A binder at this site has to cover exposed hydrophobic side chains while accommodating the glutamate and lysine residues among them, across a surface that is part helix and part strand. The target is an AsnC/Lrp ligand binding domain-containing transcription regulator from Thermoproteaceae, possibly a single domain of that protein.

Target sequence: MFEIFILVQTKVGKAFQVTEQIRSIPGIKSTYTVTGPYDIIASMEIENIESLEDIIKRIHAIDGVERTLTAMVIKKY

Starting nanobody (VHH): QLQLVESGGGLVQAGGSMRLSCAASRNEDFFWTGWHRQAPGKQRELVAKILFDKITYADSVKGRFTISRDNTKNTVYLQMNSLKVEDTAVYYCAAFDFETGTTYWGQGTQVTVSS

A model of the two together, with the target as the first chain:
Amino acid sequence: MFEIFILVQTKVGKAFQVTEQIRSIPGIKSTYTVTGPYDIIASMEIENIESLEDIIKRIHAIDGVERTLTAMVIKKY
Amino acid sequence: QLQLVESGGGLVQAGGSMRLSCAASRNEDFFWTGWHRQAPGKQRELVAKILFDKITYADSVKGRFTISRDNTKNTVYLQMNSLKVEDTAVYYCAAFDFETGTTYWGQGTQVTVSS
Repeated sequence: MFEIFILVQTKVGKAFQVTEQIRSIPGIKSTYTVTGPYDIIASMEIENIESLEDIIKRIHAIDGVERTLTAMVIKKY
Repeated sequence: QLQLVESGGGLVQAGGSMRLSCAASRNEDFFWTGWHRQAPGKQRELVAKILFDKITYADSVKGRFTISRDNTKNTVYLQMNSLKVEDTAVYYCAAFDFETGTTYWGQGTQVTVSS
């Protein structure tokens, strides 16, 4: 089981539209609109790390997505 | 524009060893990097991949090949030992950039194993 956070930067005015489409991606656990240099944080848990590549590609296909940052949990304390 | 450049291929006798190198054109932290190969008439297949501390090998190369990374040189290596004629292929370096969702591929380096 891999725990992943994806931060998404969107074009001006696109954050809610992008958030709704991200929420529909299988495997997404939670989605948050946030302040700061990124607009959205999505969390997910996946069994197979190879699924991450397809998920990232799906996010980048959403109109209004500019950049993402993917953080994989290595260890929880 | 990120470019991956393979080197180290060539002709080697069966039972021999060879090390491939893949240099990235700029300093980049990839989420995964790896090696694929394509033998004549066959589909490209994964050989070895690094994602953080997790390493994956194809069953056909386990125990014979070792992948490693030197982040100070932006370089990934594939050490190939106990080479077989069946290992003859074009070897491609690949890396996945999660920031842009893009897989980058090198141009490939030929490895030929003679009996």

Each chain is numbered sequentially, without an antibody scheme. All structures and all effects of edits come from computational prediction, not measurement. Each design is built on, and compared with, the best one so far, called the parent.

## Design 1

F31L/K49S/F98L/E99Y spans all three CDRs. F31 has no stable contact, while K49 forms a salt bridge with target E50. F98 lies against target L52, I56 and T70. Its backbone hydrogen-bonds to target T68, and that of E99 to target H60 and T68.

There is reason to expect that these edits weaken binding, and the parent stays. The complex cannot be modelled reliably, so contacts offer no explanation.

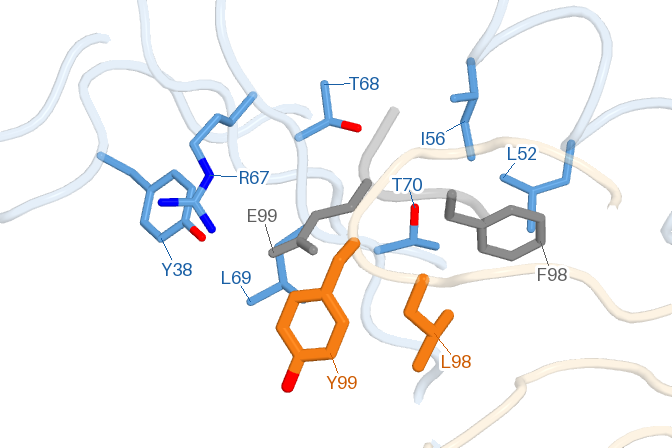
F98L/E99Y near target L52, I56, T68 and T70, with old side chains gray, new ones orange and target residues blue. Only one of the repeated predictions is pictured each time, with dashes for its possible hydrogen bonds; only those that persist from model to model count as bonds in the text.

## Design 2

In W32I/F52L/K54R/E99N, the outgoing W32 of CDR1 rests on target E53. In CDR2, F52 covers target M72 and K54 grazes target I49. In CDR3, E99 makes the backbone bonds just described.

In the prediction, this set seems to help binding, and it becomes the parent. I32 meets target I49, L52 and E53, binder L52 keeps target M72, and R54 reaches target M1 and F2, hydrogen-bonding to the M1 backbone. Binder K49 moves its salt bridge from target E50 to E53, and the CDR3 backbone bonds to target T68 disappear. A smaller residue 32 may let CDR2 settle closer, though no edit is isolated here.

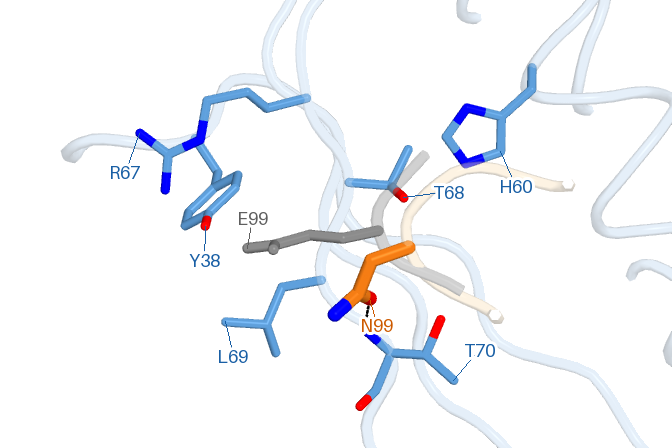
E99N near target H60, T68, L69 and T70.

## Design 3

I50M/I55T alters CDR2, where I50 only brushes target I49 and I55 has no regular partner.

Set against the parent, the variant is a stronger predicted binder and is carried forward. M50 and T55 each just skim target I49, and N99 loses its backbone bond to target H60. These contacts do not account for the gain.

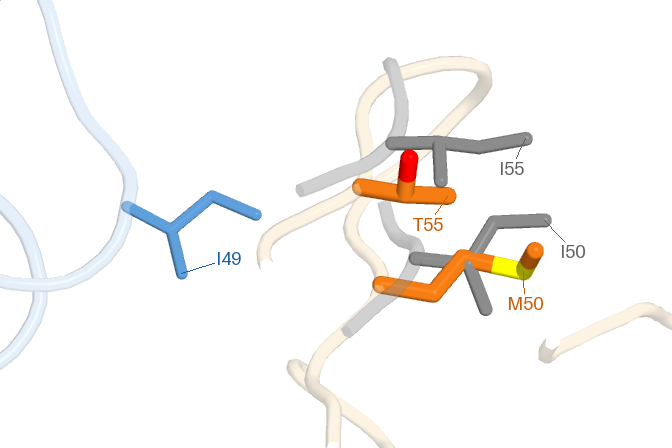
I50M/I55T beside target I49.

## Design 4

I32W restores the starting tryptophan in CDR1, where I32 sits against target I49 and E53.

Judged against the parent, it confers greatly diminished predicted binding and is dropped. No dependable binding mode emerges. The starting design accommodates tryptophan, so the indole probably crowds the target helix in the arrangement reached since then.

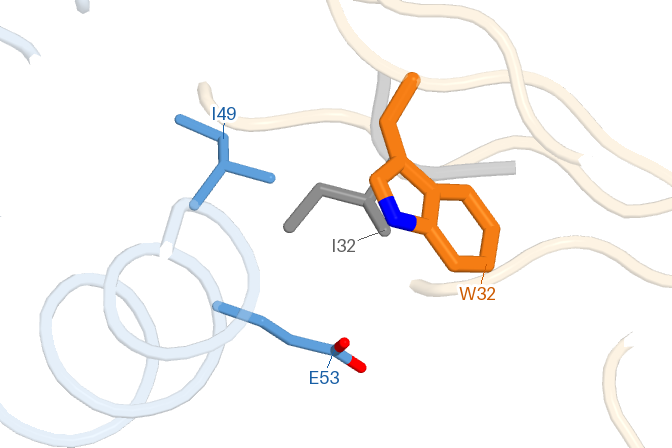
I32W facing target I49 and E53.

## Design 5

I32V/T56I/F96R/F98Y replaces residues facing the helix. I32 touches target I49 and E53, and T56 in CDR2 touches target E50. In CDR3, F96 lies across target E53, I56 and K57, while F98 contacts target L52, I56 and T70.

The change seems to hurt predicted binding badly, and the parent is retained. The nanobody has no well-defined placement. Putting a charge over target I56 is one plausible cause, but the edits cannot be separated.

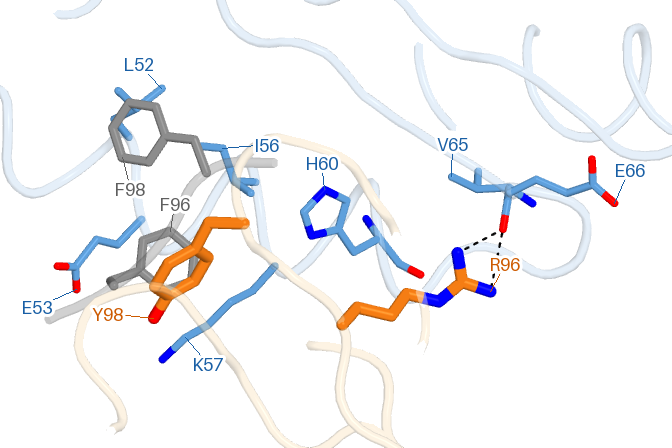
F96R/F98Y near target L52, E53, I56, K57 and H60.

## Design 6

In D29M/L51W/T56Y/F96E, the original D29 of CDR1 grazes target M72, and L51 of CDR2 nestles among target F2, I49 and M72. T56 and F96 make the helix contacts given above.

There is reason to expect much weaker binding from these edits, and none is kept. The docking is uncertain. Either an oversized residue 51 or a carboxylate near target E53 could be responsible.

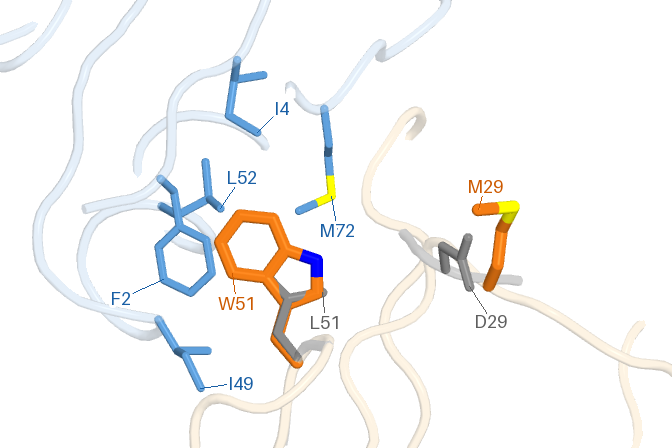
D29M/L51W, overlaid on the parent's pose, near target F2, I49, L52 and M72.

## Design 7

F98L swaps a CDR3 ring for a branched aliphatic chain. F98 contacts target L52, I56 and T70, and its backbone bonds to target H60.

As modelled, the edit seems to help binding, and it joins the parent. L98 touches target L52, T70 and M72 and makes a backbone bond to target T70, while N99 regains its bond to target H60. Leucine may fit better between helix and strand. Its presence in design 1 shows that a useful edit can be hidden by its companions or background.

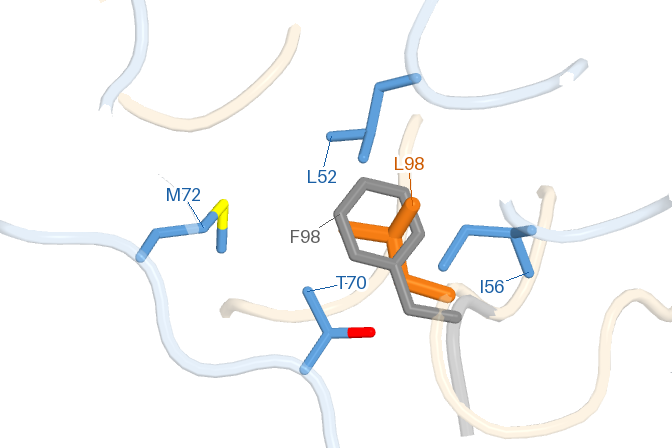
F98L among target L52, I56, T70 and M72.

## Design 8

F96H changes the CDR3 ring that spans target E53, I56 and K57.

The variant is predicted to be a far weaker binder than the parent, so F96 stays. H96 contacts only target E53. The smaller, more polar imidazole is probably a poor cover for target I56 and the aliphatic stem of target K57.

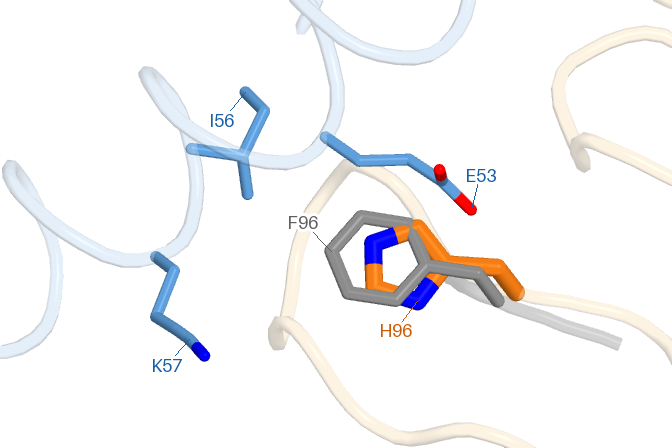
F96H against target E53, I56 and K57.

## Design 9

L52M/F96E/T100L/G101F mainly concerns CDR3. Binder L52 rests on target M72 and F96 on the helix. T100 and G101 lightly touch target H60, and G101 also target I56.

The set underperforms the parent by a wide computed margin and is discarded. M52 keeps target M72, F101 covers target I56 and H60, and L100 finds no lasting partner. However, E96 approaches the like-charged target E53, and N99 loses backbone bonds to target H60 and T68. Repulsion and a disturbed loop may outweigh the added packing.

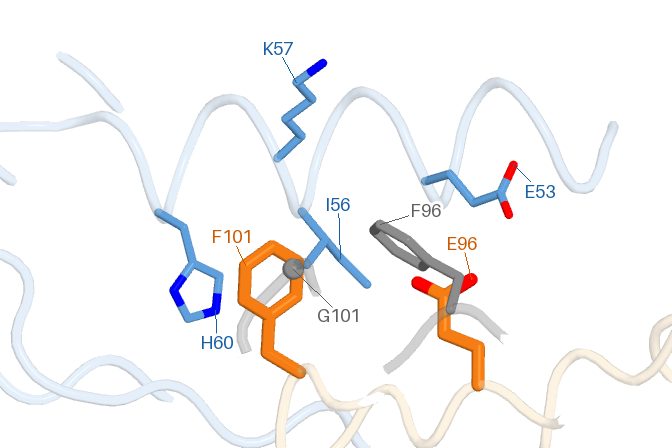
F96E/G101F near target E53, I56, K57 and H60.

## Design 10

G101A adds a methyl group in CDR3, where glycine scarcely reaches target I56 and H60.

Judged against the parent, it confers improved predicted binding and is adopted. A101 sits against target H60. The methyl probably fills a small gap and may also stiffen the loop.

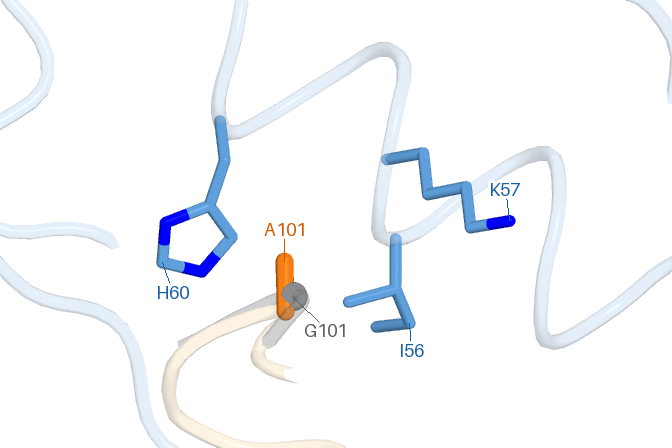
G101A beside target I56, K57 and H60.

## Design 11

E28I/F30N/I32S/T102E mostly alters CDR1. I32 contacts target I49 and E53, F30 skims target M72, and neither E28 nor T102 in CDR3 has a consistent partner.

The change seems to help predicted binding, giving a new parent. S32 hydrogen-bonds to target E53, while the other new residues make no steady contact. K49, L98 and A101 gain packing against target E53, I56 and K57, respectively. A small hydroxyl plausibly suits the carboxylate, although its contribution is not isolated.

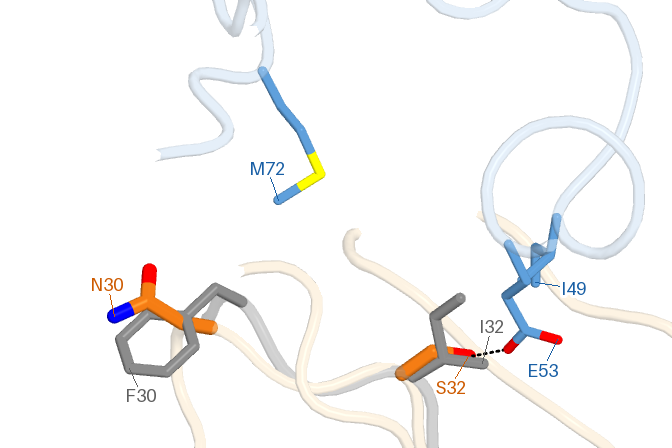
F30N/I32S near target I49, E53 and M72.

## Design 12

S32F/L52F/R54F/N99F places phenylalanine in every CDR. S32 bonds to target E53, and binder L52 touches target M72. R54 contacts target F2 and bonds to the target M1 backbone, while N99 bonds to target H60, T68 and T70.

There is reason to expect that these edits make binding much weaker, and the parent stands. F32 meets target I49 and E50, F52 target M72, F54 target F2 and M72, and F99 target R67 and L69. Yet the side-chain hydrogen bonds of the replaced residues vanish, and K49 and L98 lose helix packing. Extra hydrophobic surface apparently does not repay those losses.

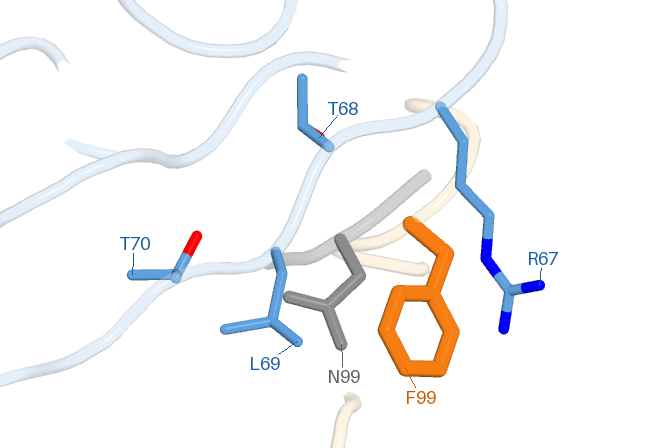
N99F along target R67, T68, L69 and T70.

## Design 13

In S32I/M50I/T56E/N99D, S32 and N99 start with those same hydrogen bonds. M50 and T56 graze target I49, and T56 also target E50.

Computationally, the set seems not to matter for binding, so the parent is kept. I32 trades a hydrogen bond for packing against target I49 and E53, I50 remains marginal, and D99 preserves the asparagine's bonds. E56 bonds to the target I49 backbone but lies near the negative target E50. Gains and losses may cancel.

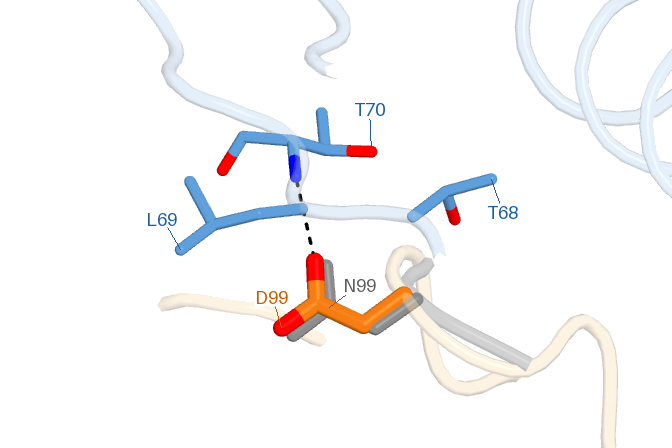
N99D along target T68, L69 and T70.

## Design 14

A101Y enlarges the CDR3 residue that now touches target I56, K57 and H60.

Set against the parent, the variant is a much weaker predicted binder and is not retained. Y101 contacts only target H60. The space that holds a methyl is probably too shallow for a phenol ring.

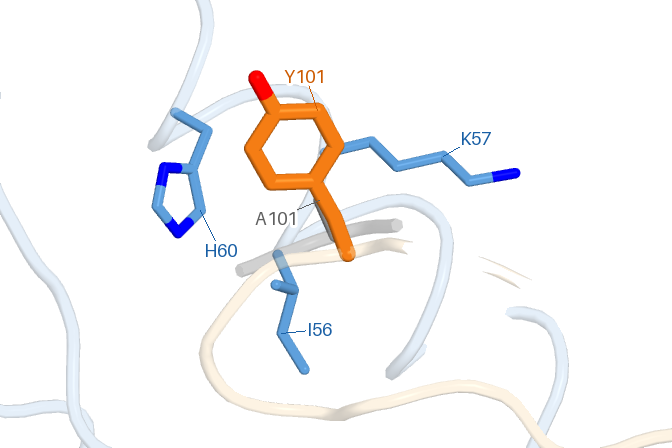
A101Y beside target I56, K57 and H60.

## Design 15

S32R/L51E/T56R/F96I introduces charges in CDR1 and CDR2 and removes a CDR3 ring. S32 bonds to target E53, L51 contacts target I49 and M72, T56 brushes target I49 and E50, and F96 covers the helix.

The set is predicted to underperform the parent severely and is abandoned. With no trustworthy complex, the cause is unclear, though glutamate at the hydrophobic position 51 is a candidate.

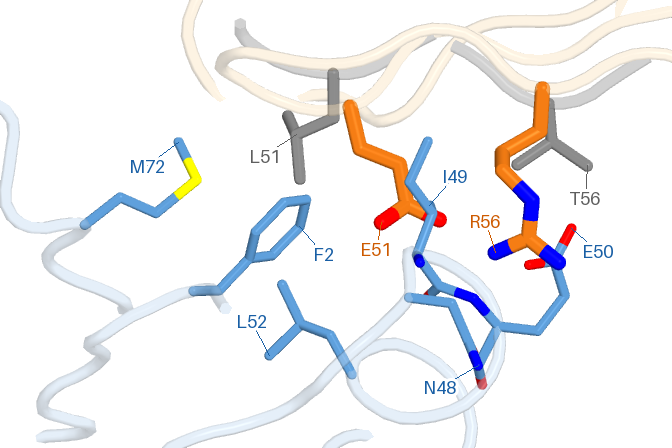
L51E/T56R, overlaid on the parent's pose, near target F2, I49, E50 and M72.

## Design 16

F96E, now on its own, replaces the ring over target E53, I56 and K57.

Judged against the parent, it confers sharply diminished predicted binding, and F96 remains. E96 forms a salt bridge with target K57, but presses against target E53 and loses target I56. The ion pair apparently cannot offset repulsion and lost hydrophobic cover.

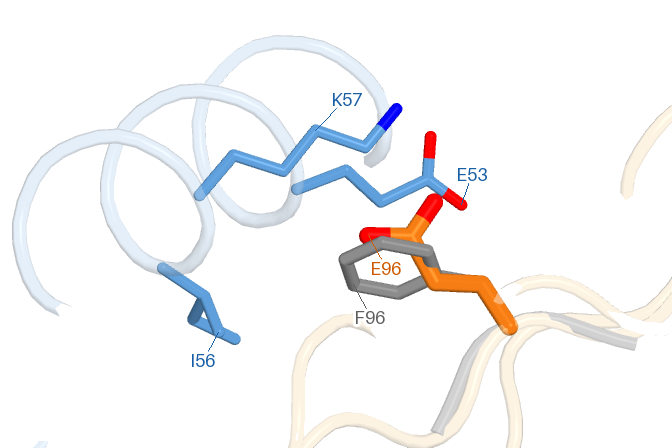
F96E against target E53, I56 and K57.

## Design 17

F96R/T100S puts the opposite charge over the same patch and trims T100, which just reaches target H60.

The change seems to hurt predicted binding greatly, leaving the parent in place. R96 touches only target E53, without a salt bridge, S100 stays peripheral, and A101 loses target K57. Loss of the phenyl ring is the likelier cause, given the single edits at position 96.

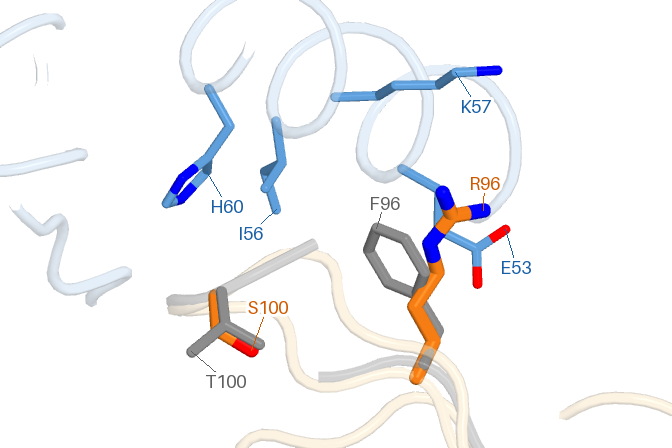
F96R/T100S near target E53, I56, K57 and H60.

## The resulting nanobody

Design 11 is the best overall, with a confidently modelled interface and far better predicted binding than the start. It carries E28I/F30N/W32S/I50M/F52L/K54R/I55T/F98L/E99N/G101A/T102E.

Final sequence: QLQLVESGGGLVQAGGSMRLSCAASRNIDNFSTGWHRQAPGKQRELVAKMLLDRTTYADSVKGRFTISRDNTKNTVYLQMNSLKVEDTAVYYCAAFDLNTAETYWGQGTQVTVSS

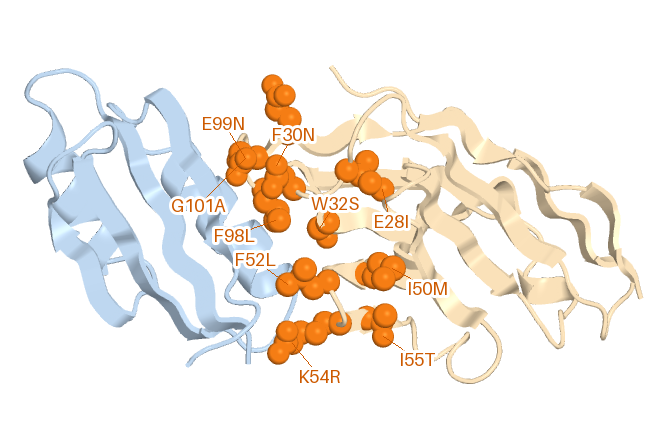
The final complex, with the target pale blue, the binder pale orange and side chains that differ from the start as orange spheres.

The predictions favor closely sized nonpolar residues in CDR3: phenylalanine at 96 across target E53, I56 and K57, leucine at 98 between helix and strand, and alanine at 101 against target I56, K57 and H60. Single edits support each choice. At 32, serine or isoleucine appears to suit target E53 better than tryptophan.

The remaining preferences rest on contacts and combined edits. Binder K49 pairs with target E53, leucines at 51 and 52 together cover target I49 and M72, and R54 reaches the target's N-terminus. Asparagine or aspartate at 99 hydrogen-bonds to the target strand.

The predictions disfavor polar or charged replacements at 96, even one that makes a salt bridge, as well as large rings at 32 and 101. They also argue against exchanging hydrogen-bonding side chains wholesale for aromatic bulk.